# A nanobody meets late expression factor 11

Our target is late expression factor 11 from Alphabaculovirus: MWLFKYGSHNINVYYLNQYYFFKSDEIKLLGSKIKNLHKYRTMRTILNEHEHIDVDHVLVYLNCFTDTEDIQNFILTKVYDVILNKKTY

We start from this nanobody: QVQLQESGGGLVQAGGSLTLSCAVSGLTDDVLSLGWFRQAPGKEREFVAAIGLLSGSTYYTDSVKGRFTISRDNAKNTVFLQMNSLKPEDTAVYYCAAFELYGSIRYYLRGEADYWGQGTQVTVSS

Modelled complex:
């Protein structure tokens, strides 16, 4: 399990059986300016039904917003690099 | 509609290598990942490998780890399965598969897919 800080946000990540899990409640806090309302509603339903989601669902959710490009890059470059290479950050 | 067409199957000696390709067309924003399943004679279809379309994350069943590599070419919408150190137990029909948001919500099980190709035969002789 890893804890990453992005501004005031906590991003907990779990690695179990080859899968990375993010906490849906933490991910739901990360965007504000919706650009794709239809996909946003679909993703909110998924996040509400599952306490944990994988990285690809995280990225689909974040891409529903105009103001999450930096957070997406953070996840893909810093969080994911540390986790995939299993290095201490 | 999502369409998946496998190629690259064939006969190979144990210890050999083979690369499978899957041409993908008709992808929608709802497709989350692409992958490979296989079905040996008399057995159920089993998960082999998958790749996340946004993250690039790869996932493998334990029996192929270190021997098989899944990858993709974004420019050509093609997914590959590089199979090395092949064993007779790898003999099967290999299916390309696609997973949608709702259809593949069970991330850690990878037991089901929403779209399937026709399959390509891989035969590993001893």
């Amino acid at each position: 399990m890893w804890l990453f800080k992005y501004g005031s946000h906590n991003i907990n990540v779990y690695y179990l059986n080859q899968y990375y899990f993010f906490k849906s409640d933490e991910i739901k806090l990360l965007g504000s300016k919706i650009k794709n309302l239809h996909k946003y509603r679909t993703m909110r339903t998924i996040l509400n039904e599952h306490e944990h989601i994988d990285v690809d669902h995280v990225l689909v959710y974040l891409n529903c917003f105009t103001d999450t490009e930096d957070i997406q890059n953070f996840i893909l470059t810093k969080v994911y690099d540390v986790i995939l290479n299993k290095k201490t950050y | 509609q999502v369409q998946l067409q496998e190629s690259g199957g064939g006969l190979v000696q144990a210890g050999g290598s083979l690369t499978l390709s899957c041409a993908v067309s008709g992808l929608t924003d709802d497709v989350l990942s692409l992958g490979w399943f296989r079905q040996a004679p008399g057995k159920e279809r089993e998960f082999v490998a998958a790749i996340g379309l946004l993250s690039g994350s790869t996932y493998y069943t334990d029996s192929v780890k270190g021997r098989f590599t899944i990858s993709r070419d974004n420019a050509k919408n093609t997914v590959f399965l590089q199979m090395n150190s092949l064993k007779p137990e790898d003999t099967a029909v290999y299916y390309c598969a696609a997973f949608e948001l709702y259809g593949s919500i069970r991330y850690y099980l990878r037991g089901e897919a929403d779209y399937w190709g026709q399959g390509t035969q891989v035969t590993v002789s001893s």

The structures and binding outcomes here are all predictions, with no experiment behind them. Numbering runs sequentially along each chain, not by an antibody scheme, and residues belong to the nanobody unless marked as the target's.

All three binding loops reach the target. CDR1 meets target Lys39, Asp56 and His57. CDR2 lies along the helix carrying target Val55 to Val60, reaching target Tyr19 and Tyr80 as well. CDR3 stretches from the helix bearing target Met43 and Ile46 to the strands bearing target Phe21 and Asp54. Each variant is compared with the parent sequence, the best design so far.

## CDR1 and the nanobody's tyrosines

Leu32 rests on target Asp56 and His57, and Tyr59 on target Tyr19. What is the verdict on leucine 32 to methionine with tyrosine 59 to glutamate?

Prediction: detrimental. No reliable pose emerges. Glutamate may be a poor substitute for ring-against-ring packing, though either mutation could be responsible.

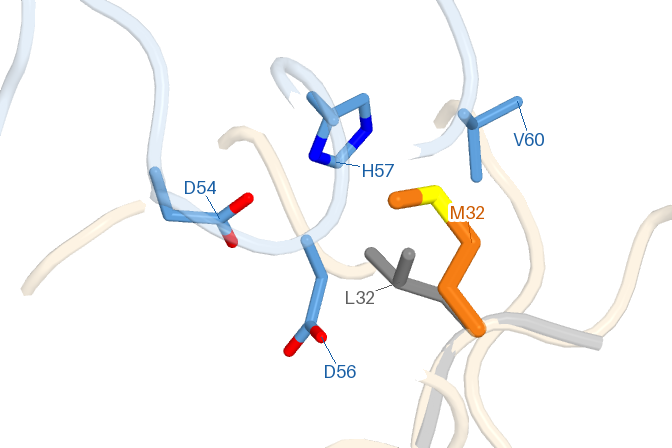
Leucine 32 to methionine near target Asp56 and His57, with old side chains gray, new ones orange and target residues blue. These views use one predicted model apiece and draw its polar contacts as dashes; the text goes by what most predictions agree on, which may be fewer bonds.

Asp30 forms a salt bridge with target Lys39, while Tyr102 leans on target Thr42 and Ile46. What follows from aspartate 30 to glutamate with tyrosine 102 to glutamate?

Prediction: binding becomes much weaker, and placement is uncertain. Position 30 keeps its charge but lengthens, while position 102 brings charge to a largely nonpolar patch. Either might disturb the fit.

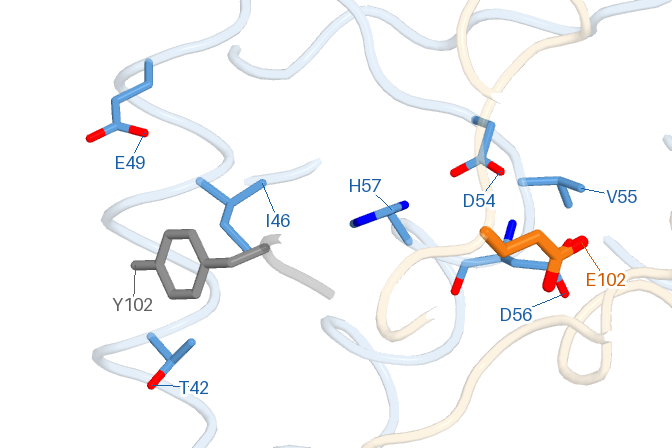
Tyrosine 102 to glutamate, overlaid on the parent pose near target Thr42 and Ile46.

Tyr59 touches target Tyr19, Tyr107 touches target Asp54, and Arg110 has no steady partner. How would tyrosine 59 to leucine, tyrosine 107 to isoleucine and arginine 110 to tyrosine change the interaction?

Prediction: they would weaken it. Without a dependable pose, we can only suspect that the aliphatic replacements miss the tyrosines' flat rings and hydroxyls.

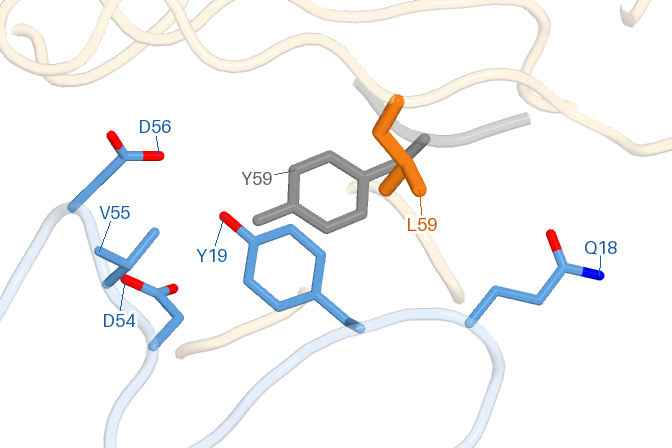
Tyrosine 59 to leucine near target Gln18 and Tyr19.

## Along the target's helices

Ile105 sits against target Ile46, His50 and His57, whereas Leu109 makes no lasting contact. With isoleucine 105 to leucine and leucine 109 to asparagine, is binding tighter or looser?

Prediction: tighter, so this becomes the parent sequence. Leu105 keeps the same partners and Asn109 finds none. Leu32 gains target Val60 while Tyr102 loses target Thr42, but the contacts do not clearly explain the improvement.

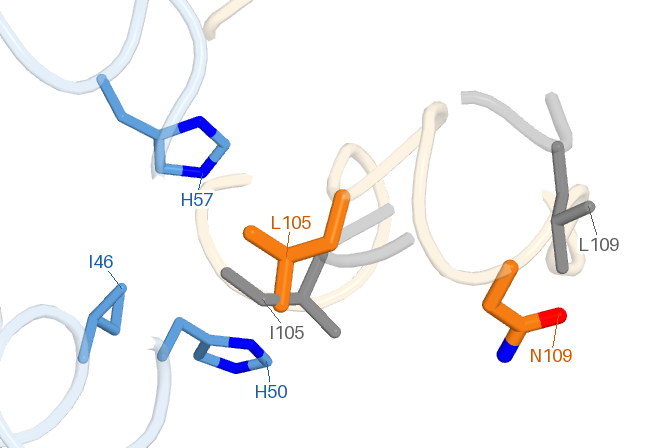
Isoleucine 105 to leucine and leucine 109 to asparagine, with target Ile46, His50 and His57.

Both Asp29, through its backbone, and Asp30, through its charge, hold target Lys39. What is the verdict on aspartate 29 to leucine with aspartate 30 to tyrosine?

Prediction: strongly detrimental, with no trustworthy pose. Removing both negative charges beside the lysine probably costs CDR1 its anchor.

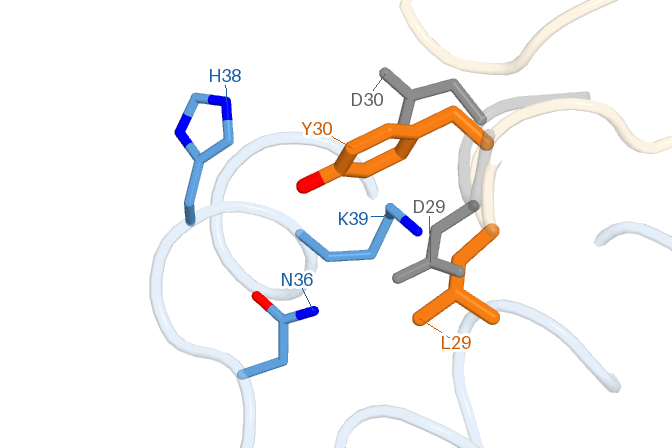
Aspartate 29 to leucine and aspartate 30 to tyrosine, overlaid on the parent pose near target Lys39.

Ser57 now only grazes target Val55 and Tyr80, and Ser104 just brushes target His57. What comes of serine 57 to isoleucine with serine 104 to isoleucine?

Prediction: binding becomes much stronger, and both mutations carry forward. Ile57 packs against target Tyr80 and Ile83, and Ile104 against target His50, Ile53 and His57. Asp29 also gains a salt bridge to target Lys39. The larger nonpolar side chains likely fill space the serines left open, though we cannot divide the credit.

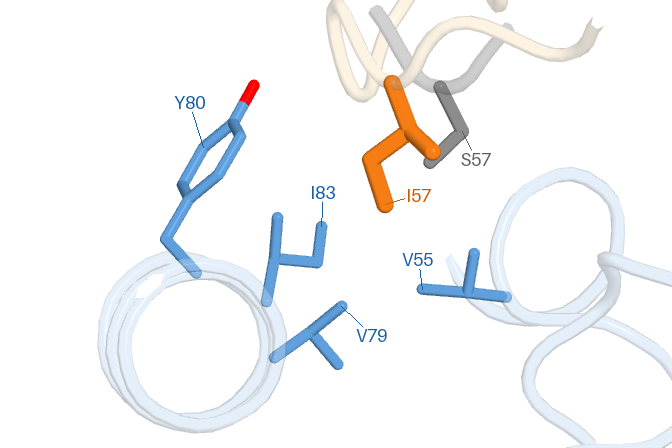
Serine 57 to isoleucine near target Tyr80 and Ile83.

## Between target Lys39 and Tyr19

Asp29 pairs with target Lys39. Tyr59 lies on target Gln18 and Tyr19 and hydrogen-bonds to target Asp56. Leu101 contacts target Lys39, Met43 and His57. How would aspartate 29 to threonine, tyrosine 59 to histidine and leucine 101 to histidine affect binding?

Prediction: they would weaken it greatly. Thr29 keeps only a backbone bond, His59 retains only target Tyr19, and His101 trades packing on target Lys39 and Met43 for Ile46. The losses plausibly add up.

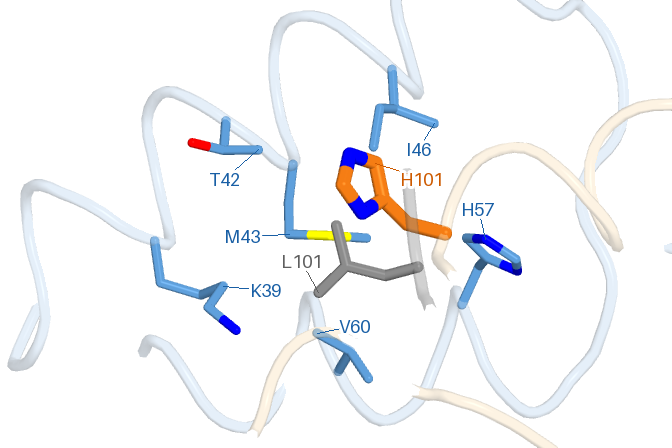
Leucine 101 to histidine among target Lys39, Met43, Ile46 and His57.

Asp30 bridges to target Lys39, and Arg110 now packs and hydrogen-bonds with target Tyr19. Do aspartate 30 to serine and arginine 110 to leucine tighten or loosen the grip?

Prediction: they loosen it greatly. Neither replacement holds a steady contact, and the pose shifts. Losing polar anchors in two separate loops is the likely cause.

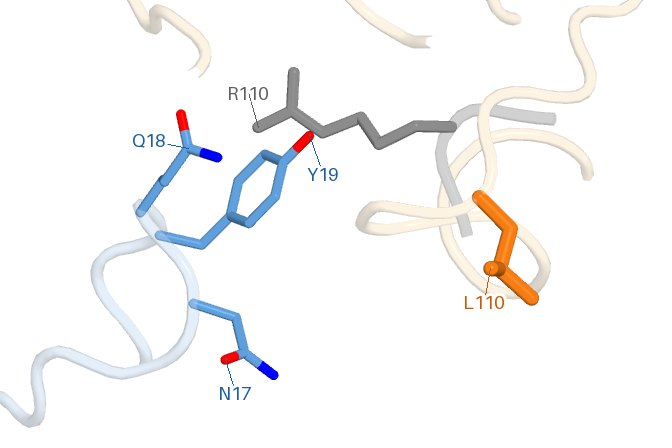
Arginine 110 to leucine near target Gln18 and Tyr19.

Asp29 holds target Lys39, while Tyr59 spans target Gln18, Tyr19 and Asp56. What is the verdict on aspartate 29 to glutamate with tyrosine 59 to aspartate?

Prediction: strongly detrimental. Glu29 preserves the salt bridge. Asp59 hydrogen-bonds to target Tyr19 but loses target Asp56, which it may repel, and neighboring CDR2 contacts slip. Suspicion falls mainly on position 59.

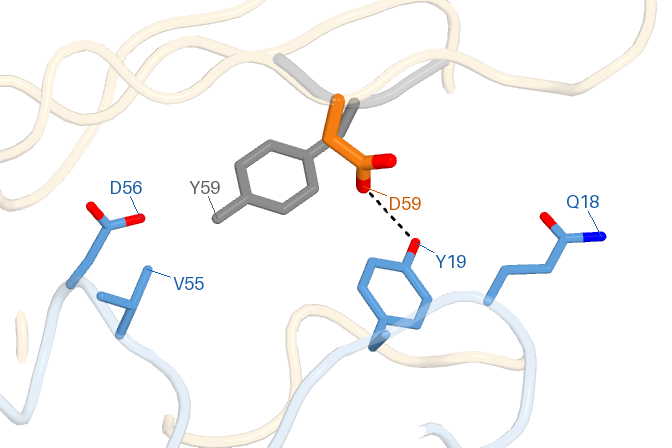
Tyrosine 59 to aspartate near target Tyr19 and Asp56.

## CDR3 and the target's strands

Leu54 nestles against target Leu59 and Val60. Tyr108 covers target Tyr19, Phe21 and Asp54, hydrogen-bonding to the last. What follows from leucine 54 to glutamate with tyrosine 108 to tryptophan?

Prediction: binding becomes weaker. Trp108 touches only target Tyr19, and Tyr107 and Arg110 lose hydrogen bonds. Glu54 keeps the packing and adds a backbone bond to target Asp56, but its charge probably suits those nonpolar neighbors poorly.

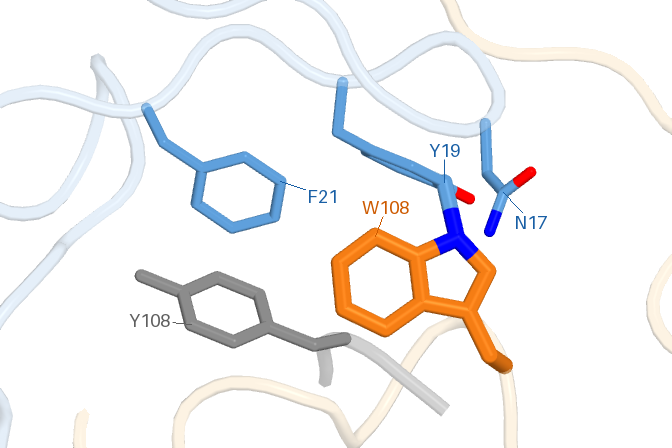
Tyrosine 108 to tryptophan near target Tyr19 and Phe21, with the old binder overlaid on the new pose.

Ile104 packs against target His50, Ile53 and His57. Tyr107 and Tyr108 share target Tyr19 and Asp54. How would isoleucine 104 to asparagine, tyrosine 107 to arginine and tyrosine 108 to valine alter the interaction?

Prediction: they would weaken it. Asn104 and Val108 hardly reach the target, and Arg107 has no stable contact. CDR3 seems to need the broad packing surfaces it has lost.

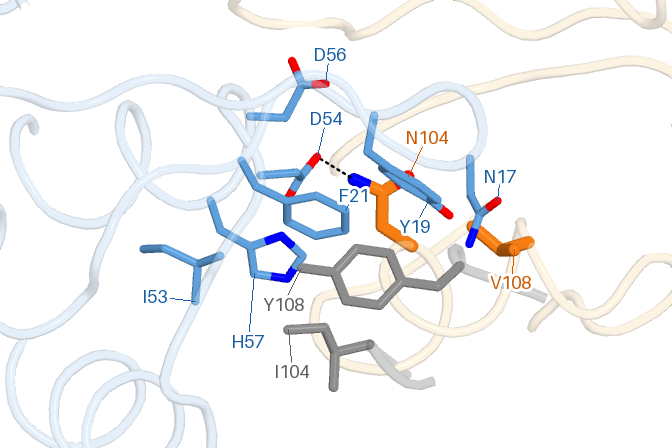
Tyrosine 108 to valine and isoleucine 104 to asparagine, near target Tyr19, Phe21, Ile53 and His57.

Asp29 engages target Lys39, Tyr102 target Thr42, and Tyr108 target Tyr19, Phe21 and Asp54. Is binding tighter or looser with aspartate 29 to glutamate, tyrosine 102 to histidine and tyrosine 108 to isoleucine?

Prediction: looser. Glu29 keeps the salt bridge but not the backbone bond, and His102 moves to target Ile46. Ile108 merely skims target Tyr19, again suggesting that a branched aliphatic side chain cannot replace this ring.

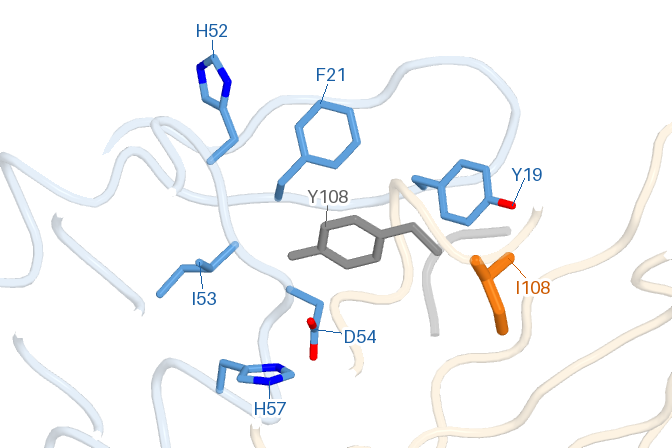
Tyrosine 108 to isoleucine near target Tyr19, Phe21 and Asp54.

Glu100 has no steady partner, Leu105 rests on target His50, and Tyr108 still lies across the target's strands. What is the verdict on glutamate 100 to aspartate, leucine 105 back to isoleucine and tyrosine 108 to tryptophan?

Prediction: beneficial, giving a new parent sequence. Asp100 stays unengaged and Ile105 scarcely meets target His50. Trp108 packs against target Phe21, His50 and Asp54, hydrogen-bonding to the aspartate, while Arg110 gains a bond to target Gln18. Tryptophan sat differently in the variant with Glu54, so its value may depend on the accompanying mutations.

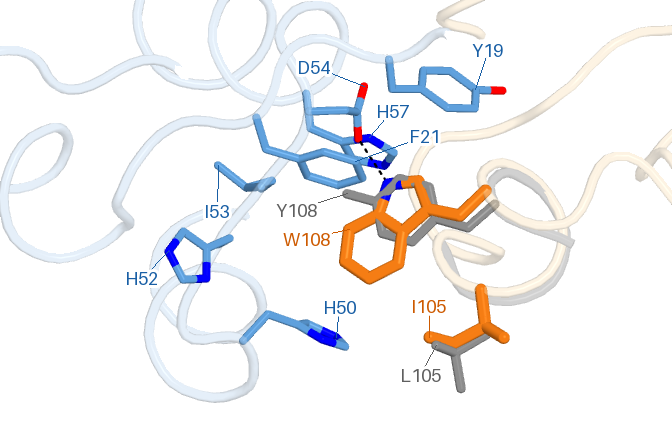
Tyrosine 108 to tryptophan and leucine 105 to isoleucine, near target Phe21, His50 and Asp54.

## CDR1, CDR2 and the helix around target Asp56

Asp29 pairs with target Lys39, and Leu32 lies against target His57. What comes of aspartate 29 to glycine with leucine 32 to asparagine?

Prediction: binding becomes much weaker. Gly29 keeps the backbone bond and Asn32 hydrogen-bonds to target His57, but both salt bridges to target Lys39 vanish, including Asp30's. A more flexible loop may position that aspartate poorly.

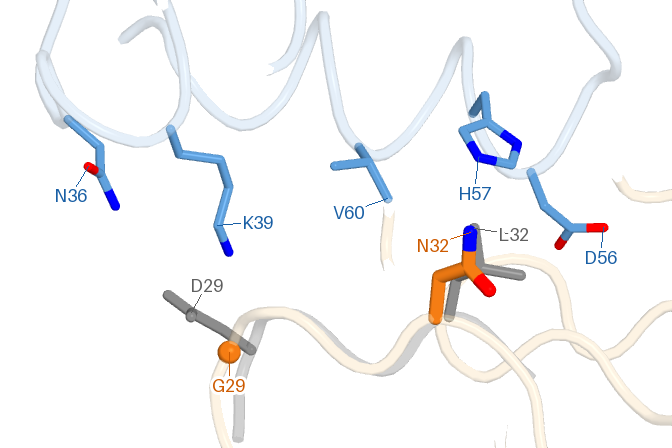
Leucine 32 to asparagine and aspartate 29 to glycine, near target Lys39 and His57.

Asp30 binds target Lys39, Ser55 hydrogen-bonds to target Asp56 and Tyr80, and Arg110 to target Gln18 and Tyr19. How would aspartate 30 to leucine, serine 55 to glycine and arginine 110 to tyrosine change the interaction?

Prediction: they would weaken it greatly. No convincing pose remains, perhaps because each loop gives up a polar anchor.

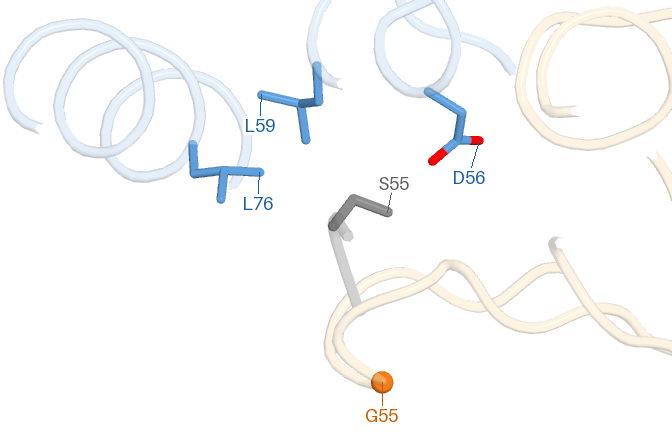
Serine 55 to glycine, overlaid on the parent pose near target Asp56.

Asp30 and Ser55 keep those same partners, and Ile104 meets target His50, Ile53 and His57. Do aspartate 30 to tyrosine, serine 55 to leucine and isoleucine 104 to leucine tighten or loosen binding?

Prediction: they loosen it greatly, and the pose moves. Tyr30 only rests on target Lys39, and Leu104 loses target Ile53. Leu55 packs against target Val55, Leu59, Leu76 and Tyr80, but this apparently cannot repay the lost polar bonds.

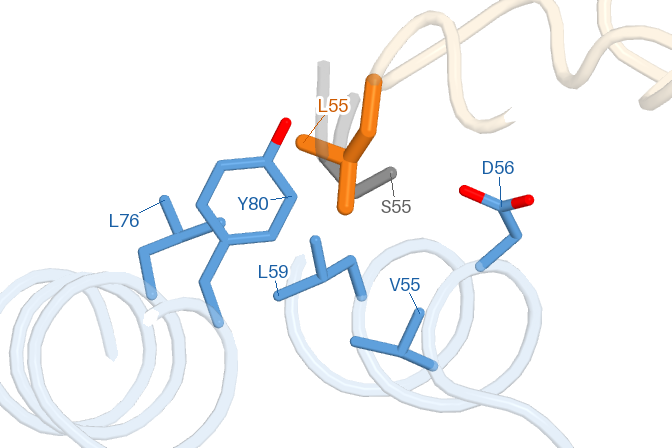
Serine 55 to leucine among target Val55, Asp56, Leu59, Leu76 and Tyr80.

Leu54 contacts target Leu59 and Val60, while Arg106 has no consistent partner. What is the verdict on leucine 54 to isoleucine with arginine 106 to serine?

Prediction: strongly detrimental. Ile54 gains a backbone bond to target Asp56 but loses target Val60, and Ser106 touches target Phe21. Asp29, Tyr59 and Tyr107 all lose hydrogen bonds. Leucine's shape may matter, or Arg106 may support its loop.

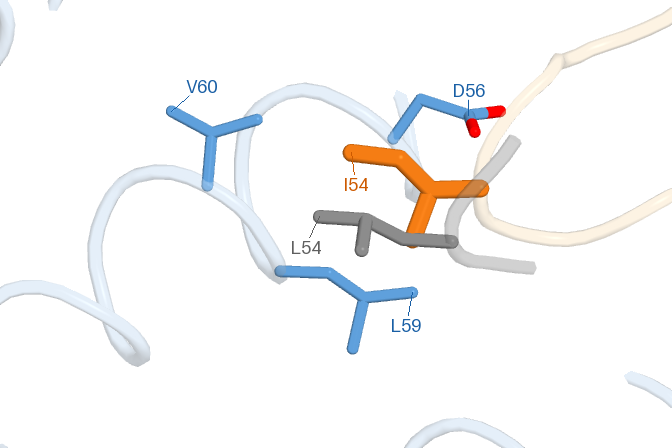
Leucine 54 to isoleucine near target Asp56, Leu59 and Val60.

## The whole interface

The best design overall has a confidently modelled interface and is predicted to bind far better than the start: QVQLQESGGGLVQAGGSLTLSCAVSGLTDDVLSLGWFRQAPGKEREFVAAIGLLSGITYYTDSVKGRFTISRDNAKNTVFLQMNSLKPEDTAVYYCAAFDLYGIIRYWNRGEADYWGQGTQVTVSS

It carries serine 57 to isoleucine, glutamate 100 to aspartate, serine 104 to isoleucine, tyrosine 108 to tryptophan and leucine 109 to asparagine. Position 105 is isoleucine again.

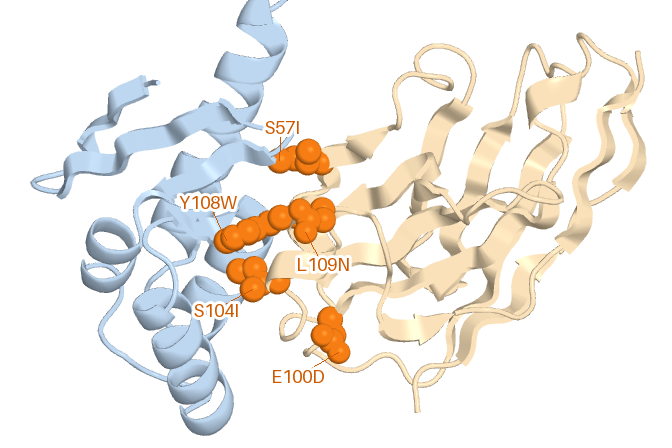
The final complex, with the target pale blue, the nanobody pale orange and side chains that differ from the start as orange spheres.

So what does this target want? Every variant combines mutations, so single positions are judged by inference. The predictions favor aspartates at 29 and 30 facing target Lys39, serine at 55 and tyrosine at 59 bonding to target Asp56, and arginine at 110 beside target Gln18 and Tyr19. They favor nonpolar packing from leucines at 32, 54 and 101, and from isoleucines at 57, against target Tyr80, and 104, against target His50, Ile53 and His57. Aromatic rings suit 102, 107 and 108, with the last two covering the target's strands.

They disfavor stripping CDR1 of its negative charge, placing acids at 54, 59 or 102, shrinking the ring at 108, and trading polar anchors for nonpolar bulk.